# Reading a helical minibinder's interface with a NUDIX hydrolase

The target, a NUDIX hydrolase from Eubacteriales: MYLAKNKWGYILLDFIKITETEMLENKLYKPITGALILVECNSKYLIGFNRWRNQWEMPAGGIEYGETPRECVERELFEETNQKVANIEFKGIFKIYDENKNIIKYQAMYYACTDELKEFAKNDKIYKIMLWDLQSPIKEFDEVDRKMIKLCLK

The starting binder, 69 residues long: MSEILKEMEELMDTFIEKFAEIFSEFKNYISHSGGEDIEEALELFERRLGKLFKRFLKRMEKVLEKYEE

Modelled complex:
């Protein structure tokens, strides 16, 4: 019935492969409330440790008023990791059930590949980053994000 | 007139949601910290709220500017 769930009350229901134009113009898959990005560097994947939630997760955040999902993910990536990347590719949208609010919402998924990372600077949310090889076991990883990474790379 | 009020309400709803998320994260941190580093956590929390509020005000200005014409 569901693909994954985390301890914050989010349940991943589906990964919908549509174009970015279809996402922006559609009447069916709303609201689009957030965006995430999977950044690949040297065959490893950028994740950050959220000090407030005590867990590893992808760079991500909620869309602010007047922002497109692409603008949101660029802002969140920079704010959370000090990274700016080129050639950001849209991969689809994730359908999420938020148990706390009893609503369906959607998250835009992005991908980018870069040759190197700039030096990380601590910020108010993420206090360290790493490049994960998808093989090494990681405790305290957001289980919805873990599944999203696997689906994004399929 | 109703369009400007609708945009203002949507902007406020987004602000309230992000504020609640930041507070929820702060609350989670405090509950797991056992009371250590509360001063640092409060400083970080205040900075996150400050950035959120600055963006909110900037976006409100843009909404209002659209209706000055």
């Amino acid at each position: 019935m569901y693909l994954a769930k985390n301890k914050w009350g989010y349940i991943l229901l589906d990964f919908i492969k549509i174009t970015e134009t279809e996402m922006l113009e559609n009447k069916l898959y709303k609201p689009i409330t957030g965006a995430l990005i999977l950044v690949e560097c040297n065959s490893k994947y950028l994740i950050g440790f959220n000090r407030w939630r005590n867990q590893w997760e992808m760079p991500a955040g909620g869309i602010e008023y007047g922002e497109t999902p692409r603008e949101c993910v660029e802002r969140e990536l920079f704010e959370e990791t000090n990274q700016k990347v080129a050639n950001i590719e849209f991969k689809g949208i994730f359908k999420i059930y938020d148990e706390n609010k009893n609503i369906i919402k959607y998250q835009a998924m992005y991908y980018a590949c870069t040759d190197e990372l700039k030096e990380f600077a601590k910020n108010d949310k993420i206090y360290k980053i790493m490049l994960w090889d998808l093989q090494s076991p990681i405790k305290e990883f957001d289980e919805v994000d873990r599944k999203m990474i696997k689906l994004c790379l399929k | 007139m109703s369009e400007i009020l609708k945009e203002m309400e949507e902007l406020m709803d987004t602000f309230i949601e992000k504020f609640a998320e930041i507070f929820s994260e702060f609350k989670n941190y405090i509950s797991h910290s056992g009371g250590e580093d509360i001063e640092e956590a409060l400083e970080l929390f205040e900075r996150r709220l400050g950035k959120l509020f600055k963006r909110f005000l900037k976006r409100m200005e843009k909404v209002l500017e659209k209706y000055e014409e």

The binder lays two helices across a site made mostly of loops. At one end, the target's Tyr65 and Glu64 meet binder residues including Leu11, Lys18, Arg55 and Arg59. At the other, the target's Trp52 lies among charged neighbours: Arg51, Arg53, Asp124 and Lys125.

All structures and effects on binding here are computed, not measured. Each variant is made from the best design so far, called the reference, and compared with it. Changes come in pairs, so their individual effects remain uncertain.

## T14I and N28H

Predicted affinity after T14I and N28H stands above that of the starting design. Binder Ile14 keeps threonine's contact with target Glu64 and also reaches Tyr65. Binder His28 retains asparagine's contact with target Trp8 and its hydrogen bond to the Trp52 backbone, while adding contact with Arg53. Either extension could help by burying more surface. This variant becomes the reference.

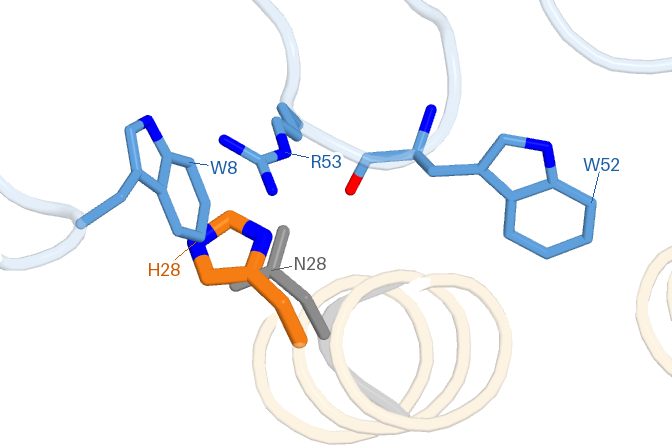
N28H beside target Trp8, Trp52 and Arg53, with the old side chain gray, the new one orange and target residues blue. In every panel, a dashed line is a polar contact in that particular model; some don't hold up in repeat predictions, and the text doesn't count them.

## E7Q and L11K

The E7Q and L11K variant is predicted to be a worse binder. Binder Glu7 hydrogen-bonds to target Tyr65, whereas glutamine finds no stable partner. Binder Lys11 still touches the ring, but Val63 no longer does. A charged replacement for leucine may loosen this nonpolar cluster.

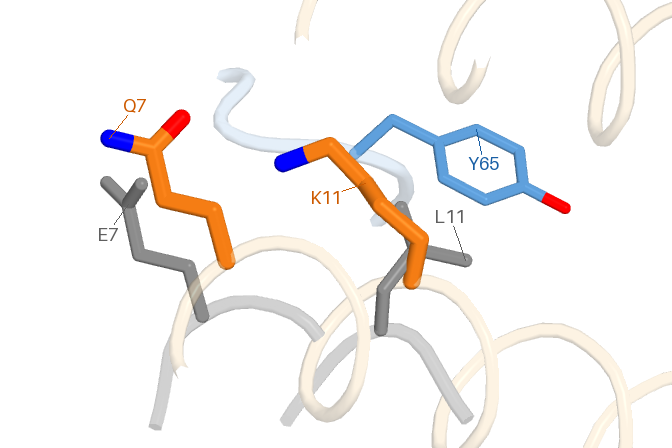
E7Q and L11K beside target Tyr65.

## Y29L and R55Q

With Y29L and R55Q, modelled affinity is greatly diminished. Binder Leu29 still meets target Trp52, as tyrosine did. Binder Arg55 forms salt bridges to target Glu64 and Glu79, despite the nearby positive Arg75; neutral glutamine loses both and only grazes Glu64. Lost charge pairing is a plausible cause.

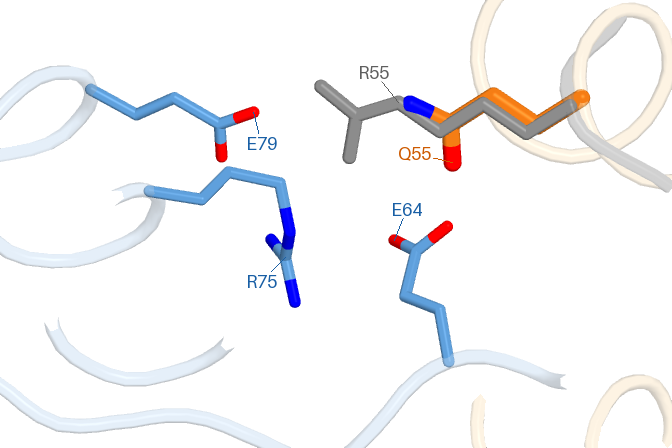
R55Q near target Glu64, Arg75 and Glu79.

## E17D and F26E

The E17D and F26E form performs far worse in the prediction. Shortening binder Glu17 moves its salt bridge from target Lys105 to Lys101. Binder Phe26 rests against target Trp52, which glutamate scarcely reaches, and an acid is a poor substitute for a nonpolar ring. Binder Lys18 and Arg47 also lose packing against target Glu64 and Asp124, respectively.

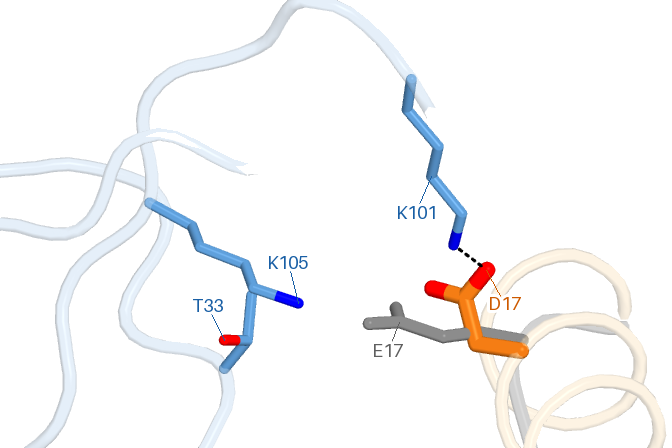
E17D near target Thr33, Lys101 and Lys105.

## E10W and F26M

If the binder takes on E10W and F26M, its predicted engagement is severely impaired. Binder Trp10 touches target Tyr65 and binder Met26 touches target Trp52, just as their predecessors did. The contacts do not explain this loss.

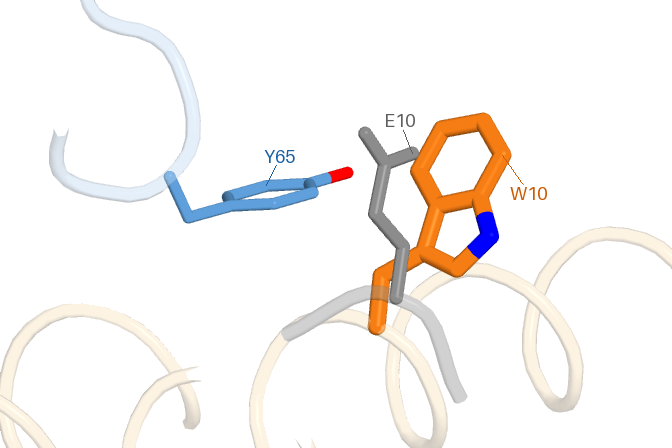
E10W beside target Tyr65.

## L11Y and R55Y

For L11Y and R55Y, binding is expected to fall steeply. Binder Tyr11 keeps leucine's contact with target Tyr65. Binder Tyr55 lies against target Glu64 but cannot replace arginine's salt bridges. The binder also loses hydrogen bonds from Glu7 and Lys18 and the salt bridge from Arg59, suggesting that the added rings disturb the surrounding polar network.

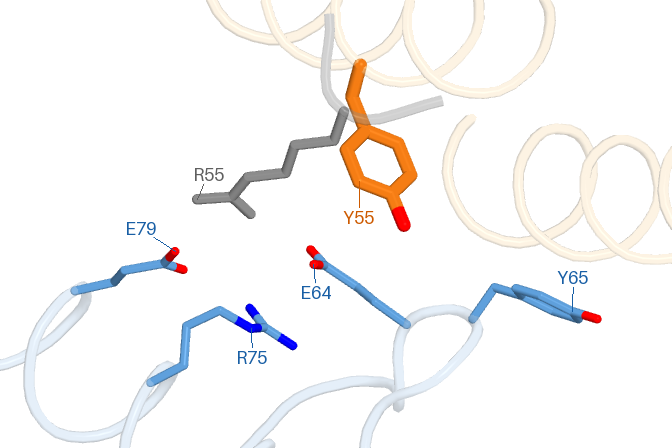
R55Y near target Glu64, Tyr65, Arg75 and Glu79.

## F26R and R48W

Predicted affinity after F26R and R48W stands far below the reference. Binder Arg26 stays against target Trp52 and gains a salt bridge to Asp124. However, binder Arg48 spans target Trp52, Asp124 and Lys125, while tryptophan reaches only Asp124. Binder His28 also loses its hydrogen bond. New charge pairs, including binder Lys18 with target Glu76, apparently cannot compensate.

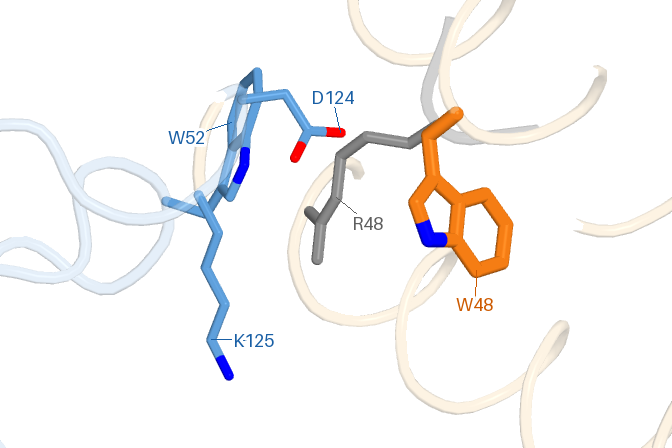
R48W near target Trp52, Asp124 and Lys125.

## E7K and E10V

The E7K and E10V variant is predicted to bind about as well as the reference. Both new binder residues still lie against target Tyr65, although the hydrogen bond from position 7 is gone. That bond and the two negative charges therefore seem dispensable in this combination. Neither change is carried forward.

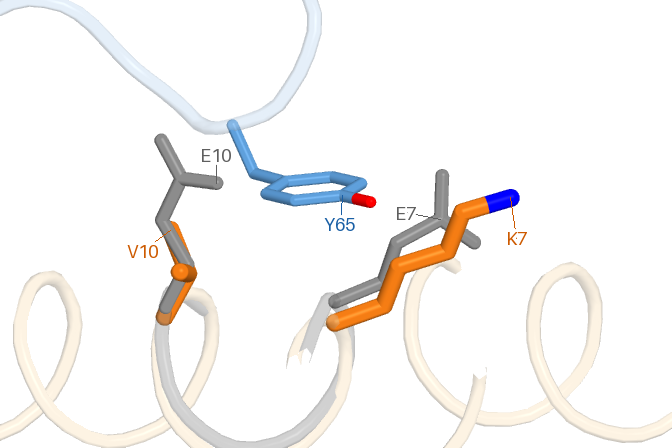
E7K and E10V beside target Tyr65.

## H28I and R59K

With H28I and R59K, modelled affinity is roughly retained. Binder Ile28 preserves contact with target Trp8 and Arg53 but gives up the hydrogen bond to the Trp52 backbone. Binder Lys59 loses arginine's salt bridge to target Glu64, yet keeps its packing and its hydrogen bond to the Tyr65 backbone. The surviving contacts appear sufficient. The reference is unchanged.

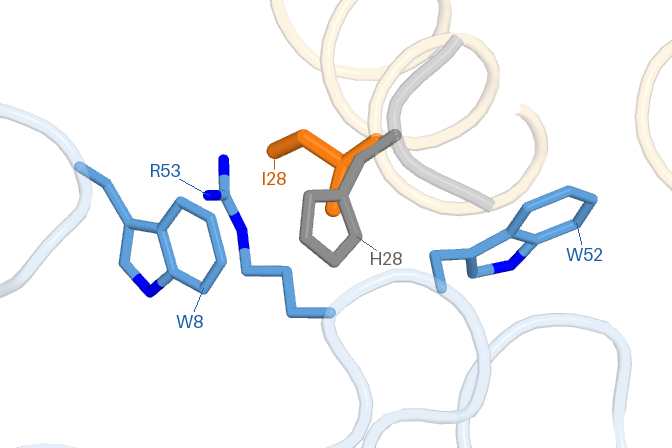
H28I near target Trp8, Trp52 and Arg53.

## A41M and L44A

The A41M and L44A form performs better in the prediction. Binder Ala41 hardly reaches target Trp52, but methionine lies against both Trp52 and Arg51. One helical turn away, shrinking binder Leu44 gives up target Arg51 while keeping Trp52 and Asp124. Binder Phe45 now meets Trp52 too, although binder Lys51 loses its salt bridge to Asp124. Redistributing bulk may let the helix fit the tryptophan more closely. This variant becomes the reference.

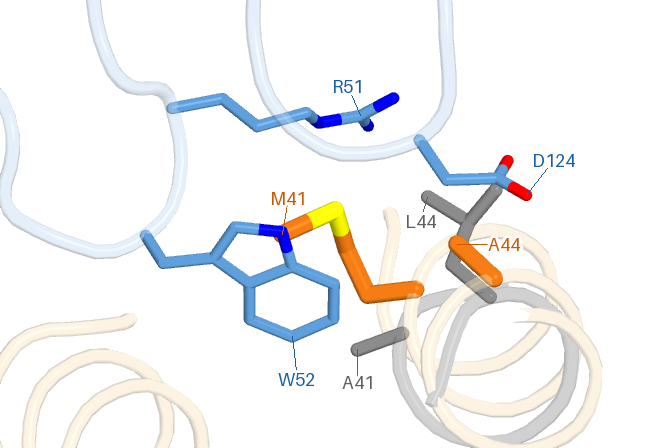
A41M and L44A near target Arg51, Trp52 and Asp124.

## K18T and E25V

If the binder takes on K18T and E25V, its predicted engagement is badly impaired. Binder Lys18 touches target Glu64 and hydrogen-bonds to the Gly62 backbone; the shorter threonine holds neither. Binder Val25 keeps glutamate's packing but loses its hydrogen bond to target Asn50 and salt bridge to Arg53. Binder Glu17 and His28 lose polar contacts too, so the first helix seems less well anchored.

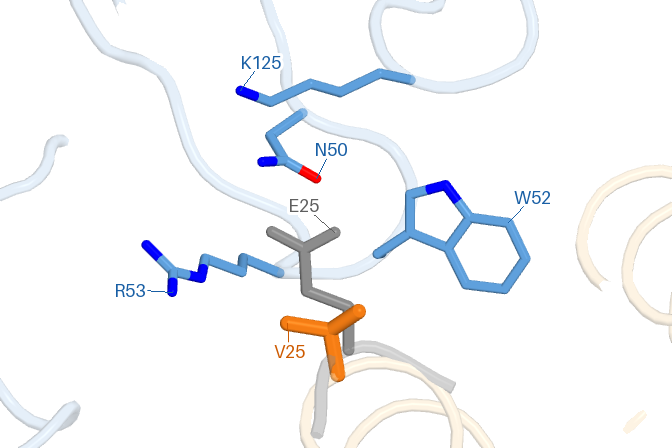
E25V near target Asn50, Trp52, Arg53 and Lys125.

## I14L and E25D

For I14L and E25D, binding is expected to fall. Binder Leu14 keeps target Tyr65 but loses Glu64. Binder Asp25 preserves the salt bridge to target Arg53, yet no longer packs against it or bonds to Asn50. Even with similar chemistry, branching and reach may matter.

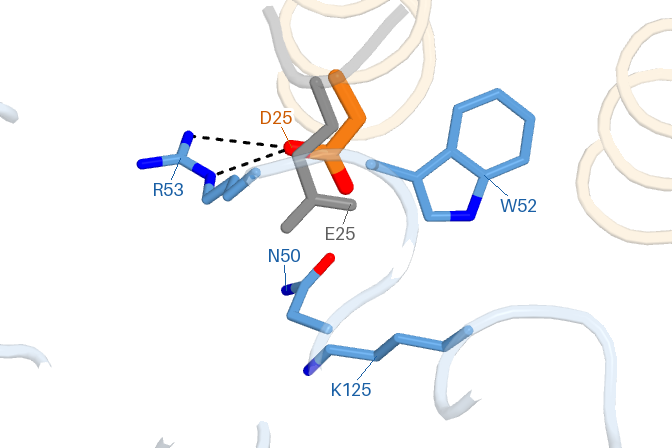
E25D near target Asn50, Trp52, Arg53 and Lys125.

## E25L and Y29V

Predicted affinity after E25L and Y29V stands far below the reference. Both new binder residues still touch target Trp52, but Leu25 loses glutamate's links to Asn50 and Arg53. Contacts from binder Ile14, Glu17 and Lys18 also drop away. Nonpolar packing seems insufficient at position 25, though losing the ring at 29 may contribute.

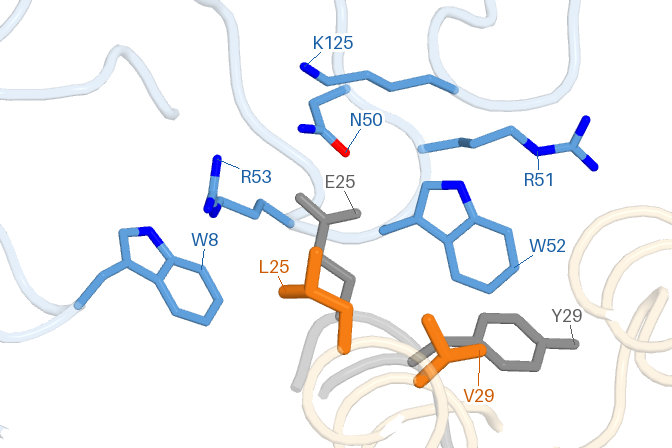
E25L and Y29V near target Trp8, Asn50, Arg51, Trp52, Arg53 and Lys125.

## E7Y and R48Y

The E7Y and R48Y variant is predicted to be a much worse binder. Binder Tyr7 loses the hydrogen bond to target Tyr65 and only brushes it. Binder Tyr48 keeps target Trp52 and Lys125 but misses Asp124. Nearby, binder Tyr29 gains a hydrogen bond to target Arg51, while binder Glu25 and Met41 each lose a contact. A rigid ring may fit here less well than flexible arginine.

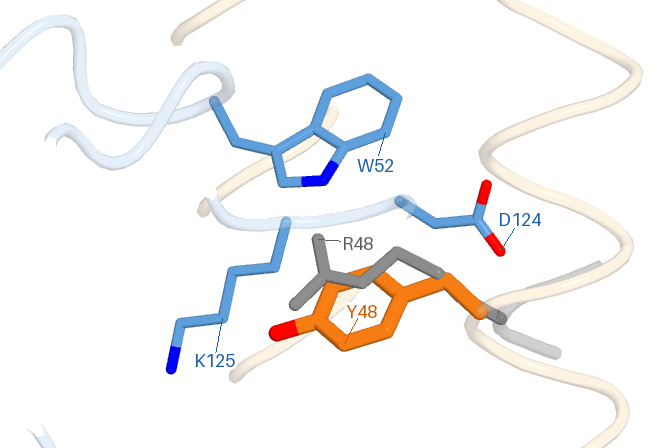
R48Y near target Trp52, Asp124 and Lys125.

## R47I and R55Y

With R47I and R55Y, modelled affinity is sharply diminished. Both binder residues keep their packing, but position 47 loses its salt bridge to target Asp124, and position 55 those to Glu64 and Glu79. The binder shifts: its Lys51 regains target Asp124, while its Glu10 and Leu11 leave target Tyr65. The arginines may help hold the helices in position.

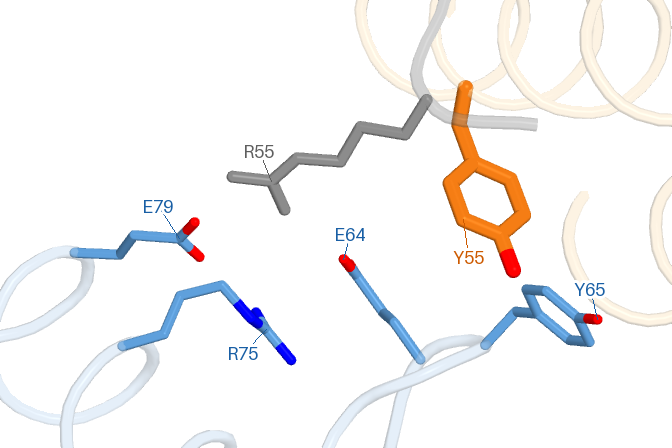
R55Y beside target Glu64, Tyr65, Arg75 and Glu79.

## Y29F and R48I

The Y29F and R48I form performs far worse in the prediction. Binder Phe29 lacks tyrosine's hydroxyl but still meets target Trp52. Binder Ile48 keeps target Trp52 and Asp124 but misses Lys125, and binder Ile14 and Glu25 lose their links to target Glu64 and Asn50, respectively. No replacement for Arg48 tried so far spans all three of its partners, which may explain the losses.

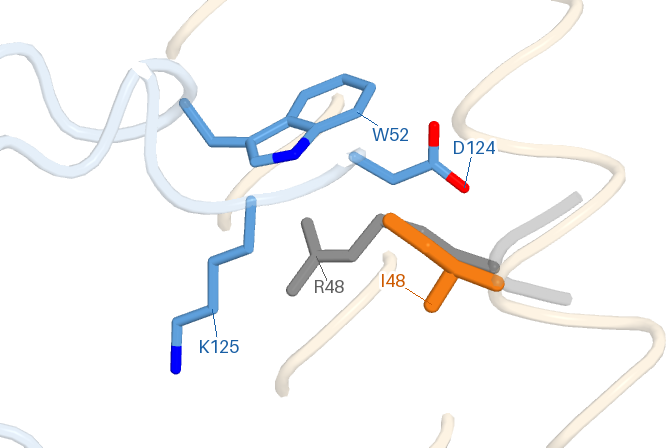
R48I near target Trp52, Asp124 and Lys125.

## E7Q and E25K

If the binder takes on E7Q and E25K, its predicted engagement is severely impaired. No reliable binding arrangement emerges, so new contacts cannot be read. Lysine at binder position 25 would put a positive charge where glutamate paired with target Arg53, making repulsion a reasonable suspicion.

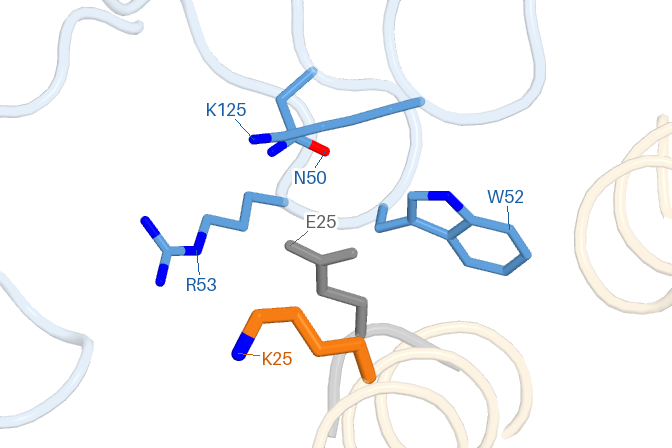
E25K near target Asn50, Trp52, Arg53 and Lys125.

## The resulting design

The best design carries T14I, N28H, A41M and L44A: MSEILKEMEELMDIFIEKFAEIFSEFKHYISHSGGEDIEEMLEAFERRLGKLFKRFLKRMEKVLEKYEE

It is predicted to bind far better than the starting design, and its interface is modelled with confidence.

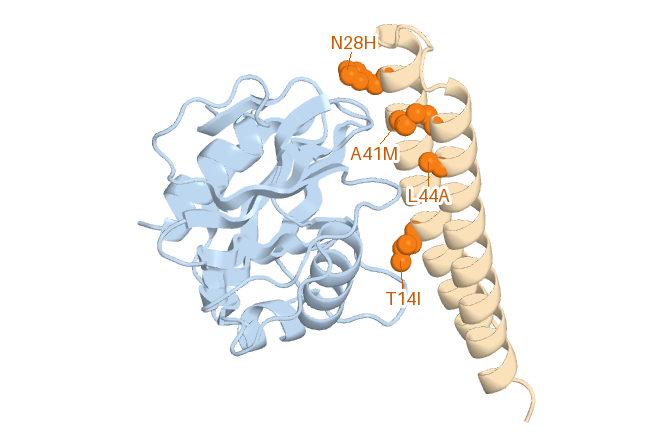
The whole final complex, with the target pale blue, the binder pale orange and side chains that differ from the start as orange spheres.

## What this target wants

The predictions favor close packing around two target rings. Binder Ile14 joins Leu11 and Val63 against Tyr65. Binder Tyr29, Met41 and Phe45 gather around Trp52, with a small alanine at 44, while His28 covers neighbouring Trp8 and Arg53.

They also favor long, charged binder side chains: Glu25 for target Asn50 and Arg53, Arg55 for Glu64 and Glu79, and Arg48 across Trp52, Asp124 and Lys125. Every variant replacing one of these fares worse, though always alongside a second change. The same holds for binder Leu11, Phe26 and Tyr29 and, on thinner evidence, Lys18 and Arg47.

Binder positions 7, 10, 28 and 59 tolerate some substitutions. The predictions argue against shortening, neutralizing or reversing the acid at 25, and against trading Arg48 or Arg55 for an aromatic ring, even when that ring still touches the target.